# Designing a nanobody against a RelE/ParE family toxin

The target is a type II toxin-antitoxin system RelE/ParE family toxin from the Bacteroidota/Chlorobiota group.

Target sequence: MKHVGVDQYWQRHDRLSPAIRKLVEHNFSVIKEYPNHPLLRLKKIDGIWSMRIGSRHRALAIEDGDTIIWFWIGTYRQYLKFIH

Starting nanobody, numbered sequentially along the chain: QVQLVESGGGLVQAGGSLRLSCAASGRSIITFDIGWFRQAPGKEREIVGAIRSVLDETYYADSVRGRVTISRDYAQNTVYLQMNSLKPEDTAVYYCAARKFSLSLTSWDESTFDYWGQGTQVTVSS

Structure prediction before any mutation:
């Protein structure tokens, strides 16, 4: 399983605080070794994967064959506005 | 797996505006690219514009650039084509089409679209 971030993901990622970016880095290291780790809180709704980043952030992805395409990251409140 | 139904077509005078809707059912369109195509009598079907899945990337054909806007409403599972400054040359049957998102798809050829609506007629009178 390959993970790829598209440009709009990295633009949002790079504006996050250093503390949140460290959590992102940690979670991606975990998902590569333990893709079903319960603290990642991975779930799929309407074809969109959601991964928890700390208590207040989410990262979103879609599948393209064997590749997971990360297209968005932000706060939980921003996530709720995105899906509505 | 996804069903598409266009609506909002009709007769409009040149210079007028019209908004077409593409209502999807069966699956959420969030993971699909959506394209708007049109076919005038005696002509081949051509792309009007498209929107790329969750990437807020849009494409517009030169013939309509500056006059149309594609938007979407995930809650209603619907994509819209707003057309302004309409010309008699815009007279056609308009179709929405969908294809599953993939980074490997680099063109908007109609042959890459798997799901098609039945079309809605737009007629622009002089």
């Amino acid at each position: 399983m390959k993970h790829v971030g598209v440009d709009q993901y990295w633009q949002r990622h790079d504006r996050l605080s250093p503390a949140i970016r460290k959590l992102v880095e940690h979670n991606f290291s975990v998902i590569k070794e333990y893709p079903n780790h319960p603290l990642l809180r991975l779930k799929k709704i309407d074809g969109i994967w959601s991964m928890r980043i700390g208590s207040r952030h989410r990262a979103l992805a879609i599948e393209d064959g064997d590749t997971i395409i990360w297209f968005w990251i932000g706060t939980y409140r921003q996530y709720l506005k995105f899906i509505h | 797996q996804v069903q598409l139904v266009e609506s909002g077509g009709g007769l409009v005078q040149a210079g007028g505006s019209l908004r077409l809707s593409c209502a999807a059912s069966g699956r959420s369109i969030i993971t699909f690219d959506i394209g708007w195509f049109r076919q005038a009598p005696g002509k081949e079907r051509e792309i009007v514009g498209a929107i790329r899945s969750v990437l807020d990337e849009t494409y517009y054909a030169d013939s309509v650039r500056g006059r149309v806007t594609i938007s979407r409403d995930y809650a209603q599972n619907t994509v819209y084509l707003q057309m302004n400054s309409l010309k008699p040359e815009d007279t056609a049957v308009y179709y929405c089409a969908a294809r599953k998102f993939s980074l490997s798809l680099t063109s908007w050829d109609e042959s890459t679209f798997d799901y098609w609506g039945q079309g809605t007629q737009v007629t622009v009178s002089s």

Every structure here is a computed model, and every binding outcome is a prediction rather than a measurement.

## Round 1: S53Q and V54Y

Estimate whether S53Q with V54Y improves, impairs or maintains binding relative to the starting design, our current lead.

Result: It likely impairs binding severely. In the binder's CDR2, Ser53 grazes target Ile62, while Val54 rests on target Phe71 and makes a backbone hydrogen bond to target Gln8. The variant has no reliable pose. Two larger side chains may crowd this surface, though neither can be blamed alone.

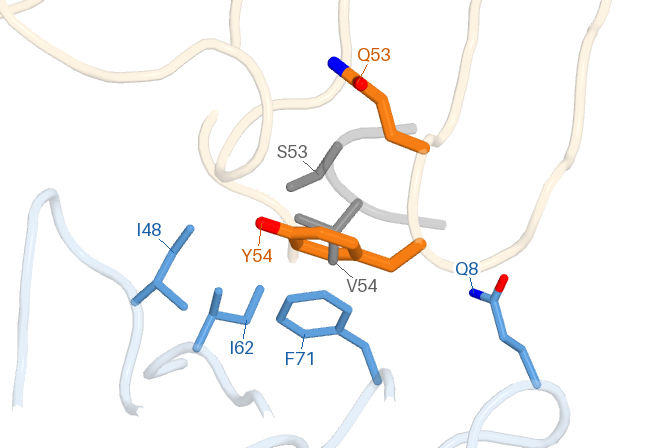
V54Y and S53Q near target Gln8, Ile48, Ile62 and Phe71, with old side chains gray, new ones orange and target residues blue. Only one of the repeated predictions is pictured each time, with dashes for its possible hydrogen bonds; the description keeps to bonds found in a majority of the models.

## Round 2: I30F and F101H

Does I30F with F101H improve predicted binding?

Result: No, it makes it far worse. The binder's Ile30, in CDR1, lies against target Ile48, and its Phe101, in CDR3, covers target Ile62 and Ile69. With both replaced, no dependable complex emerges. Histidine may be too polar for these isoleucines, or phenylalanine too bulky at position 30.

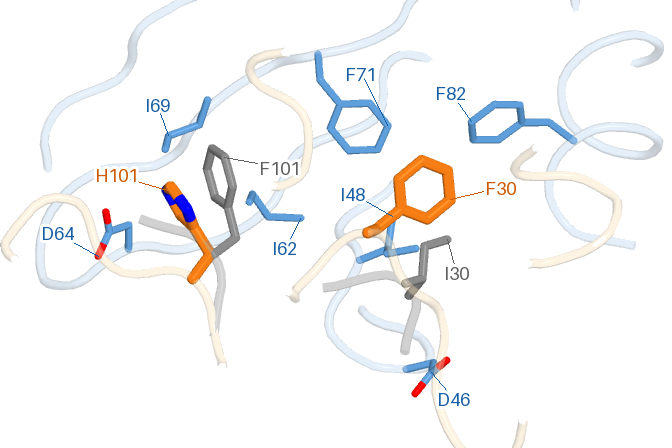
I30F and F101H among target residues including Ile48, Ile62 and Ile69.

## Round 3: S28K and F101Y

Would the S28K, F101Y variant be preferred over the current lead?

Result: No, the lead is predicted to bind better. Binder Lys28, in CDR1, touches target Asp46 as serine does, without forming a salt bridge. Binder Tyr101 retains target Ile62 and Ile69. The unchanged contacts do not explain the decline, although tyrosine's hydroxyl could be unwelcome on a nonpolar patch.

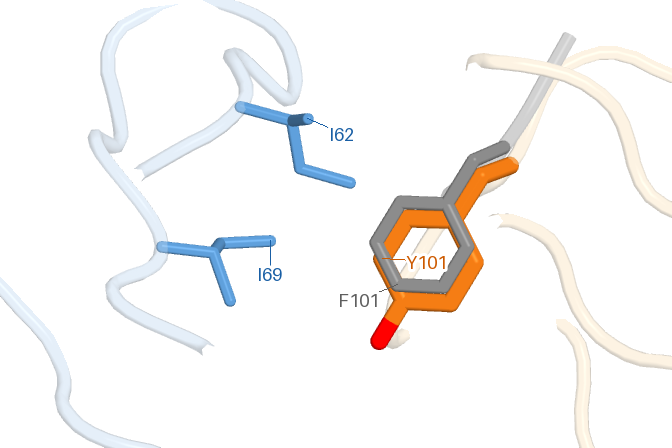
F101Y beside target Ile62 and Ile69.

## Round 4: S28D

Is the S28D variant expected to bind worse than the current lead?

Result: Yes, much worse. Binder Ser28 sits against Asp46 in a target loop, and with aspartate in its place the pose becomes uncertain. Repulsion between two neighboring negative charges is a plausible cause.

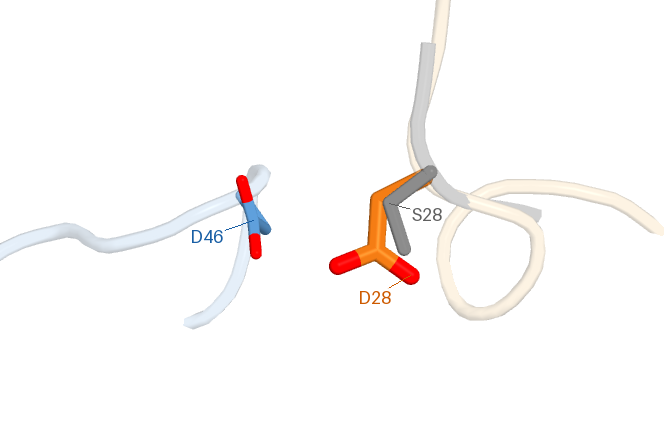
S28D beside target Asp46, with the variant laid onto the earlier design's pose.

## Round 5: F32Y and S53V

Were the binder to carry F32Y and S53V, how would it fare against the target?

Result: Likely on par with the current lead, which stays. Binder position 32, in CDR1, makes no consistent contact with either ring, and Val53 gives up serine's faint touch on target Ile62. Elsewhere, binder Leu55 gains a backbone hydrogen bond to target Gln8 and binder Ala75 meets target His84, while binder Ser28 leaves target Asp46. These changes may roughly cancel.

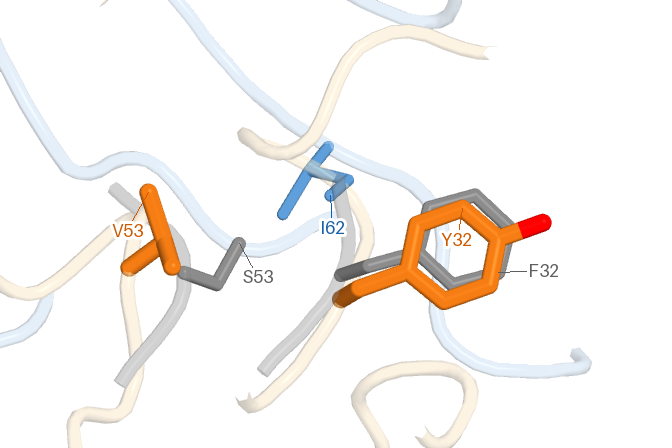
S53V and F32Y, shown with target Ile62.

## Round 6: F101I

Estimate whether F101I improves, impairs or maintains binding.

Result: It likely impairs binding greatly. Binder Phe101 spans Ile62 and Ile69 on the target's strands, whereas the isoleucine variant finds no convincing pose. Both side chains are hydrophobic, so this single replacement suggests that the ring's reach and flat shape matter.

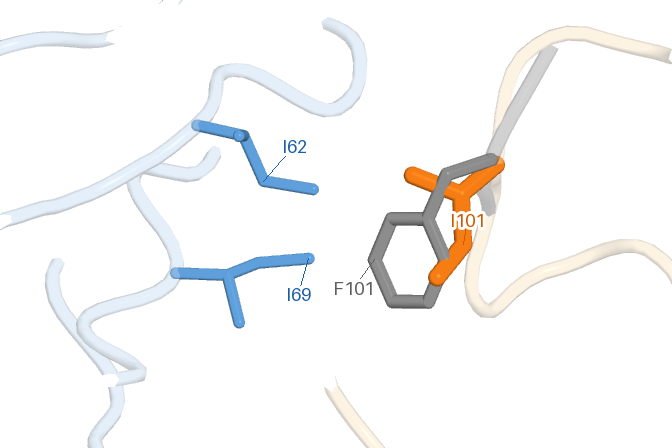
F101I next to target Ile62 and Ile69.

## Round 7: I30Y and V54S

Does I30Y with V54S improve predicted binding?

Result: No, it makes it much worse. Binder Ile30 and Val54 offer aliphatic surfaces to target Ile48 and Phe71, respectively, and the variant cannot be placed with confidence. Tyrosine may crowd the first site, and serine may cover the second too poorly. Their effects cannot be separated.

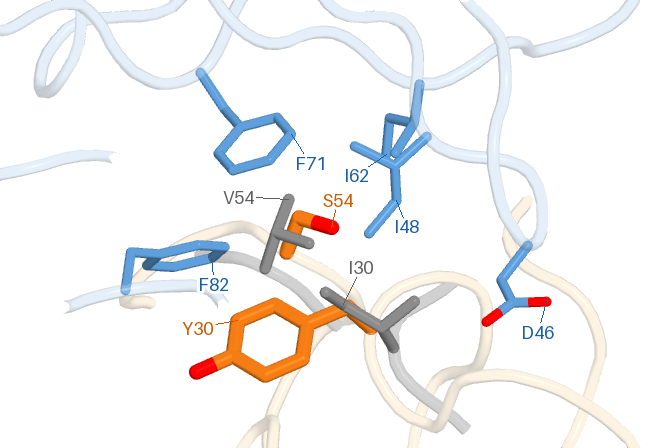
V54S and I30Y near target residues including Ile48, Ile62 and Phe71.

## Round 8: I30V and S53V

Would the I30V, S53V variant be preferred over the current lead?

Result: Yes, it is predicted to bind better, and both replacements enter the lead. The pose shifts, and binder Val30 reaches target Phe71 as well as Ile48, while Val53 has no lasting contact. Binder Arg27 takes over from Ser28 at target Asp46, binder Tyr74 meets target Phe82, and binder Leu103 trades packing on target Ile69 for Asp64.

The shorter side chain at position 30 may let the binder settle differently. S53V brings no gain alongside F32Y in round 5, which points toward I30V without isolating it.

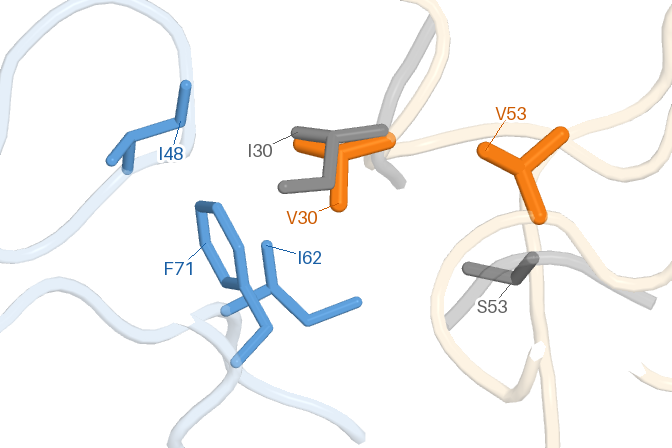
I30V and S53V with target Ile48, Ile62 and Phe71, the old binder laid onto the new pose.

## Round 9: S28G

Is the S28G variant expected to bind worse than the current lead?

Result: Yes, worse. Binder Ser28 now only brushes target Ile48. Glycine loses even that, and neighboring Arg27 comes away from target Asp46. Removing the side chain may loosen CDR1, since glycine allows more backbone motion.

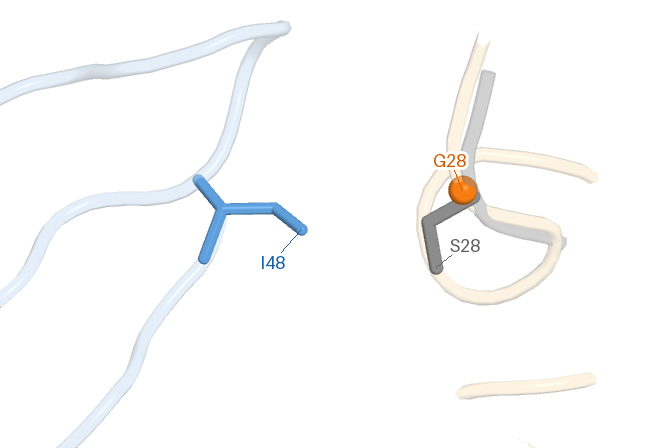
S28G near target Ile48.

## Round 10: V30I and V54R

Were the binder to carry V30I and V54R, how would it fare?

Result: Likely far worse than the current lead. Binder Val30 contacts target Ile48 and Phe71, and binder Val54 contacts target Ile62 and Phe71. The variant has no trustworthy pose. Isoleucine at position 30 is compatible with the starting pose, so suspicion falls more on the long, charged arginine entering a hydrophobic patch.

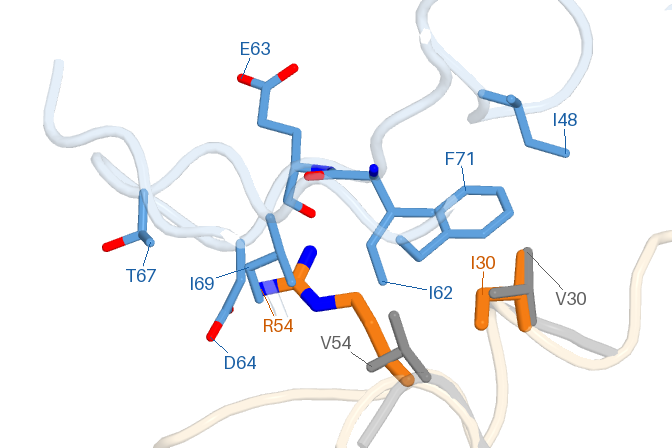
V54R and V30I with target residues including Ile48, Ile62, Asp64 and Phe71, the variant laid onto the earlier design's pose.

## Round 11: L103P

Estimate whether L103P improves, impairs or maintains binding.

Result: It likely impairs binding badly. Leu103, in the binder's CDR3, leans on target Asp64 and hydrogen-bonds to it through the backbone. With proline, no clear pose remains. Proline lacks a backbone NH and restricts the loop's shape, either of which could break this attachment.

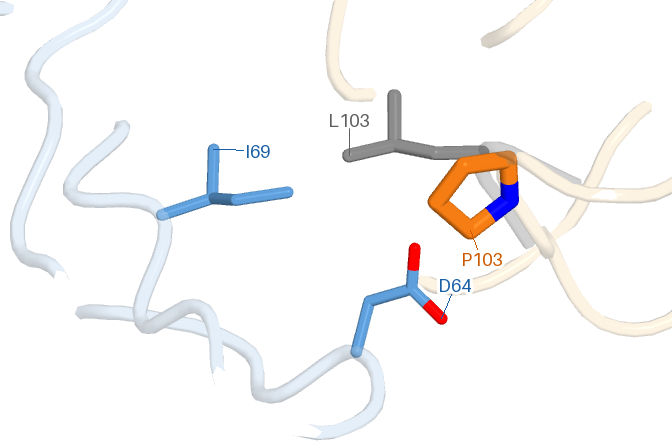
L103P beside target Asp64 and Ile69, with the variant laid onto the earlier design's pose.

## Round 12: S102I and L103P

Does S102I with L103P improve predicted binding?

Result: No, it makes it far worse. Binder Ser102 supplies another hydrogen bond to target Asp64, which isoleucine's side chain cannot make. The pose is again unresolved. Since L103P is so damaging alone, this round says little about S102I beyond its failure to compensate.

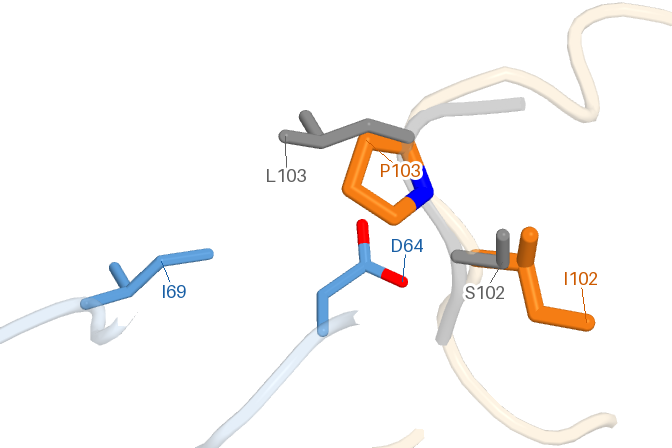
L103P and S102I beside target Asp64 and Ile69, with the variant laid onto the earlier design's pose.

## Round 13: L55A

Would the L55A variant be preferred over the current lead?

Result: No, the lead is expected to bind better. In the binder's CDR2, Leu55 skims target Val6, whereas alanine skims target Gln8. Binder Ser28 and Val54 gain backbone hydrogen bonds to target Asp46 and Gln8, respectively, and binder Val30 reaches target Phe82. However, binder Arg27 and Leu103 lose their packing on target Asp46 and Asp64. The mixed changes give no clear explanation, but leucine may help position the binder.

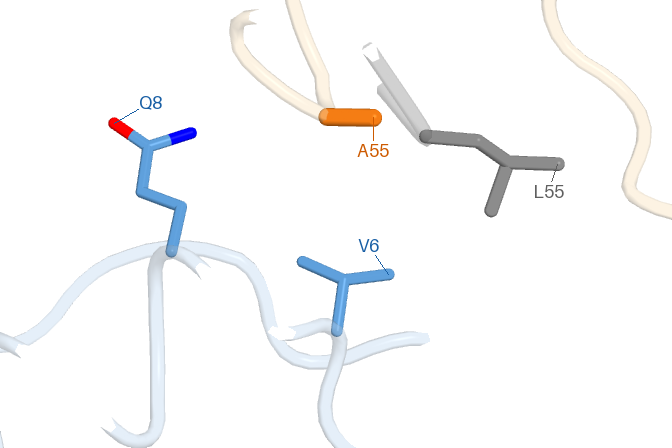
L55A near target Val6 and Gln8.

## Round 14: S28F

Is the S28F variant expected to bind worse than the current lead?

Result: No, it is better, and it becomes the lead. Where binder Ser28 hardly reaches target Ile48, phenylalanine nestles against target Asp46, Ile48, Phe82 and Ile83. The ring appears to fill a largely hydrophobic space between a target strand and helix, outweighing the lost contact between binder Arg27 and target Asp46.

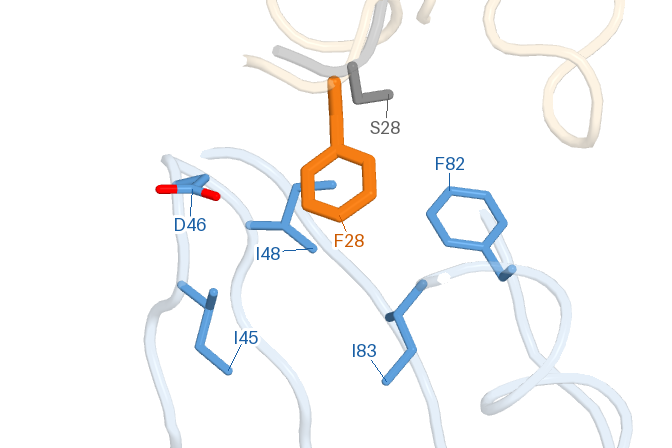
S28F among target Ile45, Asp46, Ile48, Phe82 and Ile83.

## Round 15: T31W

Were the binder to carry T31W, how would it fare?

Result: Likely on par with the current lead, so it is not kept. Thr31, in the binder's CDR1, lightly touches target Asp46, Gly47, Ile48 and Ile62. Tryptophan presses against both isoleucines and hydrogen-bonds to the side chain and backbone of Asp46. That aspartate also gains a salt bridge from binder Arg27 and a backbone hydrogen bond from binder Phe28.

However, Phe28 loses target Ile83, and binder Phe101 loses target Ile62. The large indole seems to gain its contacts at the expense of other hydrophobic ones.

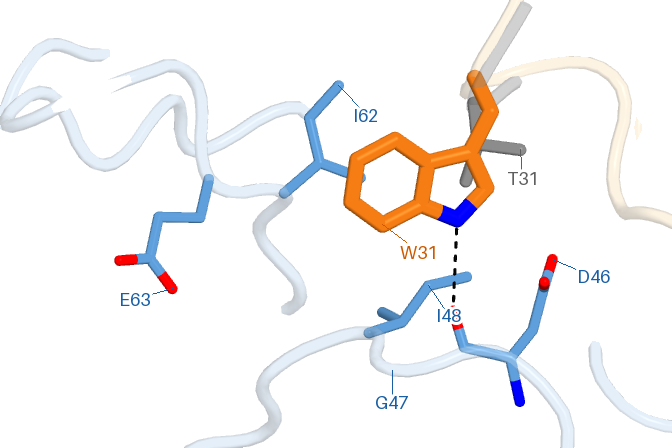
T31W with target Asp46, Gly47, Ile48, Ile62 and Glu63.

## Round 16: T31L and S104R

Estimate whether T31L with S104R improves, impairs or maintains binding.

Result: It likely improves binding, and both replacements join the lead. Binder Leu31 turns threonine's light touches into packing on target Gly47, Ile48 and Ile62. Arg104, in the binder's CDR3, only grazes target Asp64, as serine does. Binder Arg27 gains a salt bridge to target Asp46 and a hydrogen bond to the backbone of target Ile83, and binder Val53 gains a backbone hydrogen bond to target Gln8. Binder Val30 leaves target Ile48, and binder Tyr74 leaves target Phe71.

Leucine plausibly suits this nonpolar surface, and arginine may add attraction to the nearby aspartate. The credit belongs to the pair.

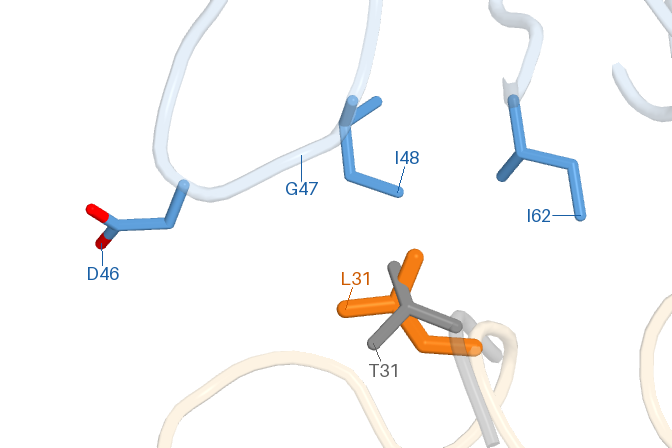
T31L against target Asp46, Gly47, Ile48 and Ile62.

## Round 17: L31F

Does L31F improve predicted binding?

Result: No, it makes it much worse. Binder Phe31 touches the same target Gly47, Ile48 and Ile62 as leucine. Yet binder Arg27 loses its bonds to target Asp46 and Ile83, and binder Phe28 loses target Phe82. The ring may displace the rest of CDR1. Size alone is an unlikely explanation, because the larger tryptophan, which hydrogen-bonds to Asp46, is tolerated in round 15.

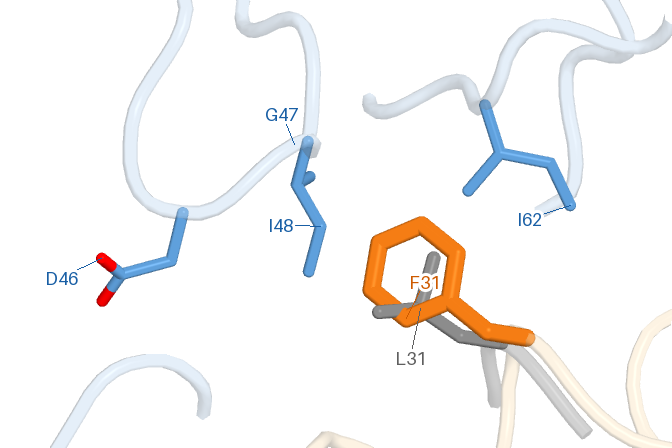
L31F against target Asp46, Gly47, Ile48 and Ile62.

## Round 18: F28T and V54I

Would the F28T, V54I variant be preferred over the current lead?

Result: No, the lead is predicted to bind far better. Binder Phe28 contacts target Ile45, Asp46, Ile48, Phe82 and Ile83, and threonine keeps only Ile48. Binder Ile54 adds target Ile69 to Ile62 and Phe71 but loses valine's backbone hydrogen bond to target Gln8. Binder Leu31 also loses target Ile48 and Ile62, and binder Arg27 releases target Ile83. Given round 14, removing the ring probably contributes, though V54I may too.

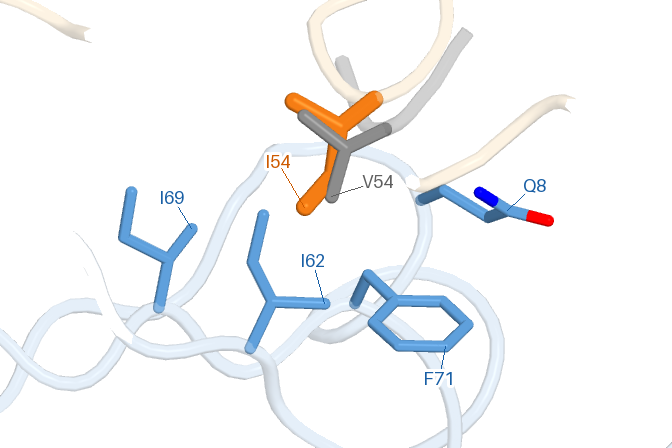
V54I with target Gln8, Ile62, Ile69 and Phe71.

## Round 19: V53F and R104S

Is the V53F, R104S variant expected to bind worse than the current lead?

Result: Yes, far worse, so the lead stands. Binder Phe53 keeps the backbone hydrogen bond to target Gln8 but adds no packing, and binder Ser104 loses arginine's slight contact with target Asp64. Hydrogen bonds from binder Arg27 to target Ile83 and from binder Tyr74 to target Gln8 disappear, as does the contact between binder Leu31 and target Ile62. The ring could disturb the binder's loops, or the lost charge could matter.

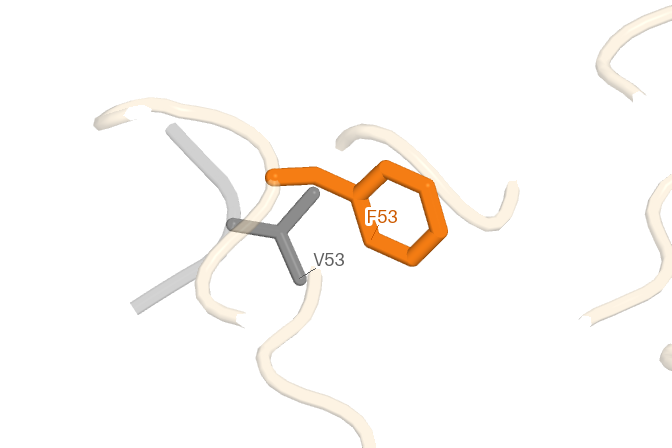
V53F, with no target residue close enough to be drawn.

## The final design

The best design is the lead from round 16, carrying S28F, I30V, T31L, S53V and S104R. It is predicted to bind far better than the starting design, with a confidently modeled interface.

Final sequence: QVQLVESGGGLVQAGGSLRLSCAASGRFIVLFDIGWFRQAPGKEREIVGAIRVVLDETYYADSVRGRVTISRDYAQNTVYLQMNSLKPEDTAVYYCAARKFSLRLTSWDESTFDYWGQGTQVTVSS

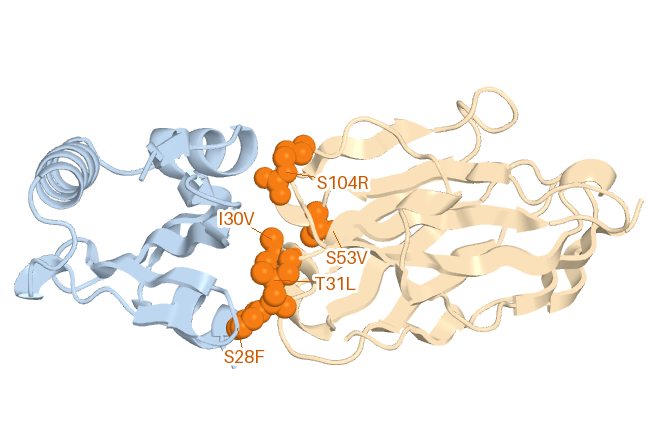
The whole final complex, with the target pale blue, the binder pale orange and side chains that differ from the start as orange spheres.

## What this target wants from a binder

The predictions favor close-fitting hydrophobic side chains. Phenylalanine at binder position 28 covers the space around target Ile45, Ile48, Phe82 and Ile83, and phenylalanine at 101 spans target Ile62 and Ile69. Compact valines at 30 and 54 meet target Phe71, leucine at 31 covers target Gly47, Ile48 and Ile62, and leucine at 55 reaches target Val6.

Polar contacts complete the modeled interface. Binder Arg27 pairs with target Asp46, while binder Ser102 and the Leu103 backbone hold target Asp64. Target Gln8 hydrogen-bonds with the backbones of binder Val53 and Val54 and with framework residues Arg72 and Tyr74. Val53 and Arg104 belong to the favored binder, though neither is tested alone.

The predictions disfavor aspartate or glycine at binder position 28, phenylalanine at 31, alanine at 55, isoleucine at 101 and proline at 103. Aromatic rings at 30, bulky residues at 53 and departures from valine at 54 also fare poorly, but only in paired replacements. Overall, the models favor side chains that add contacts while leaving their neighbors' contacts largely intact.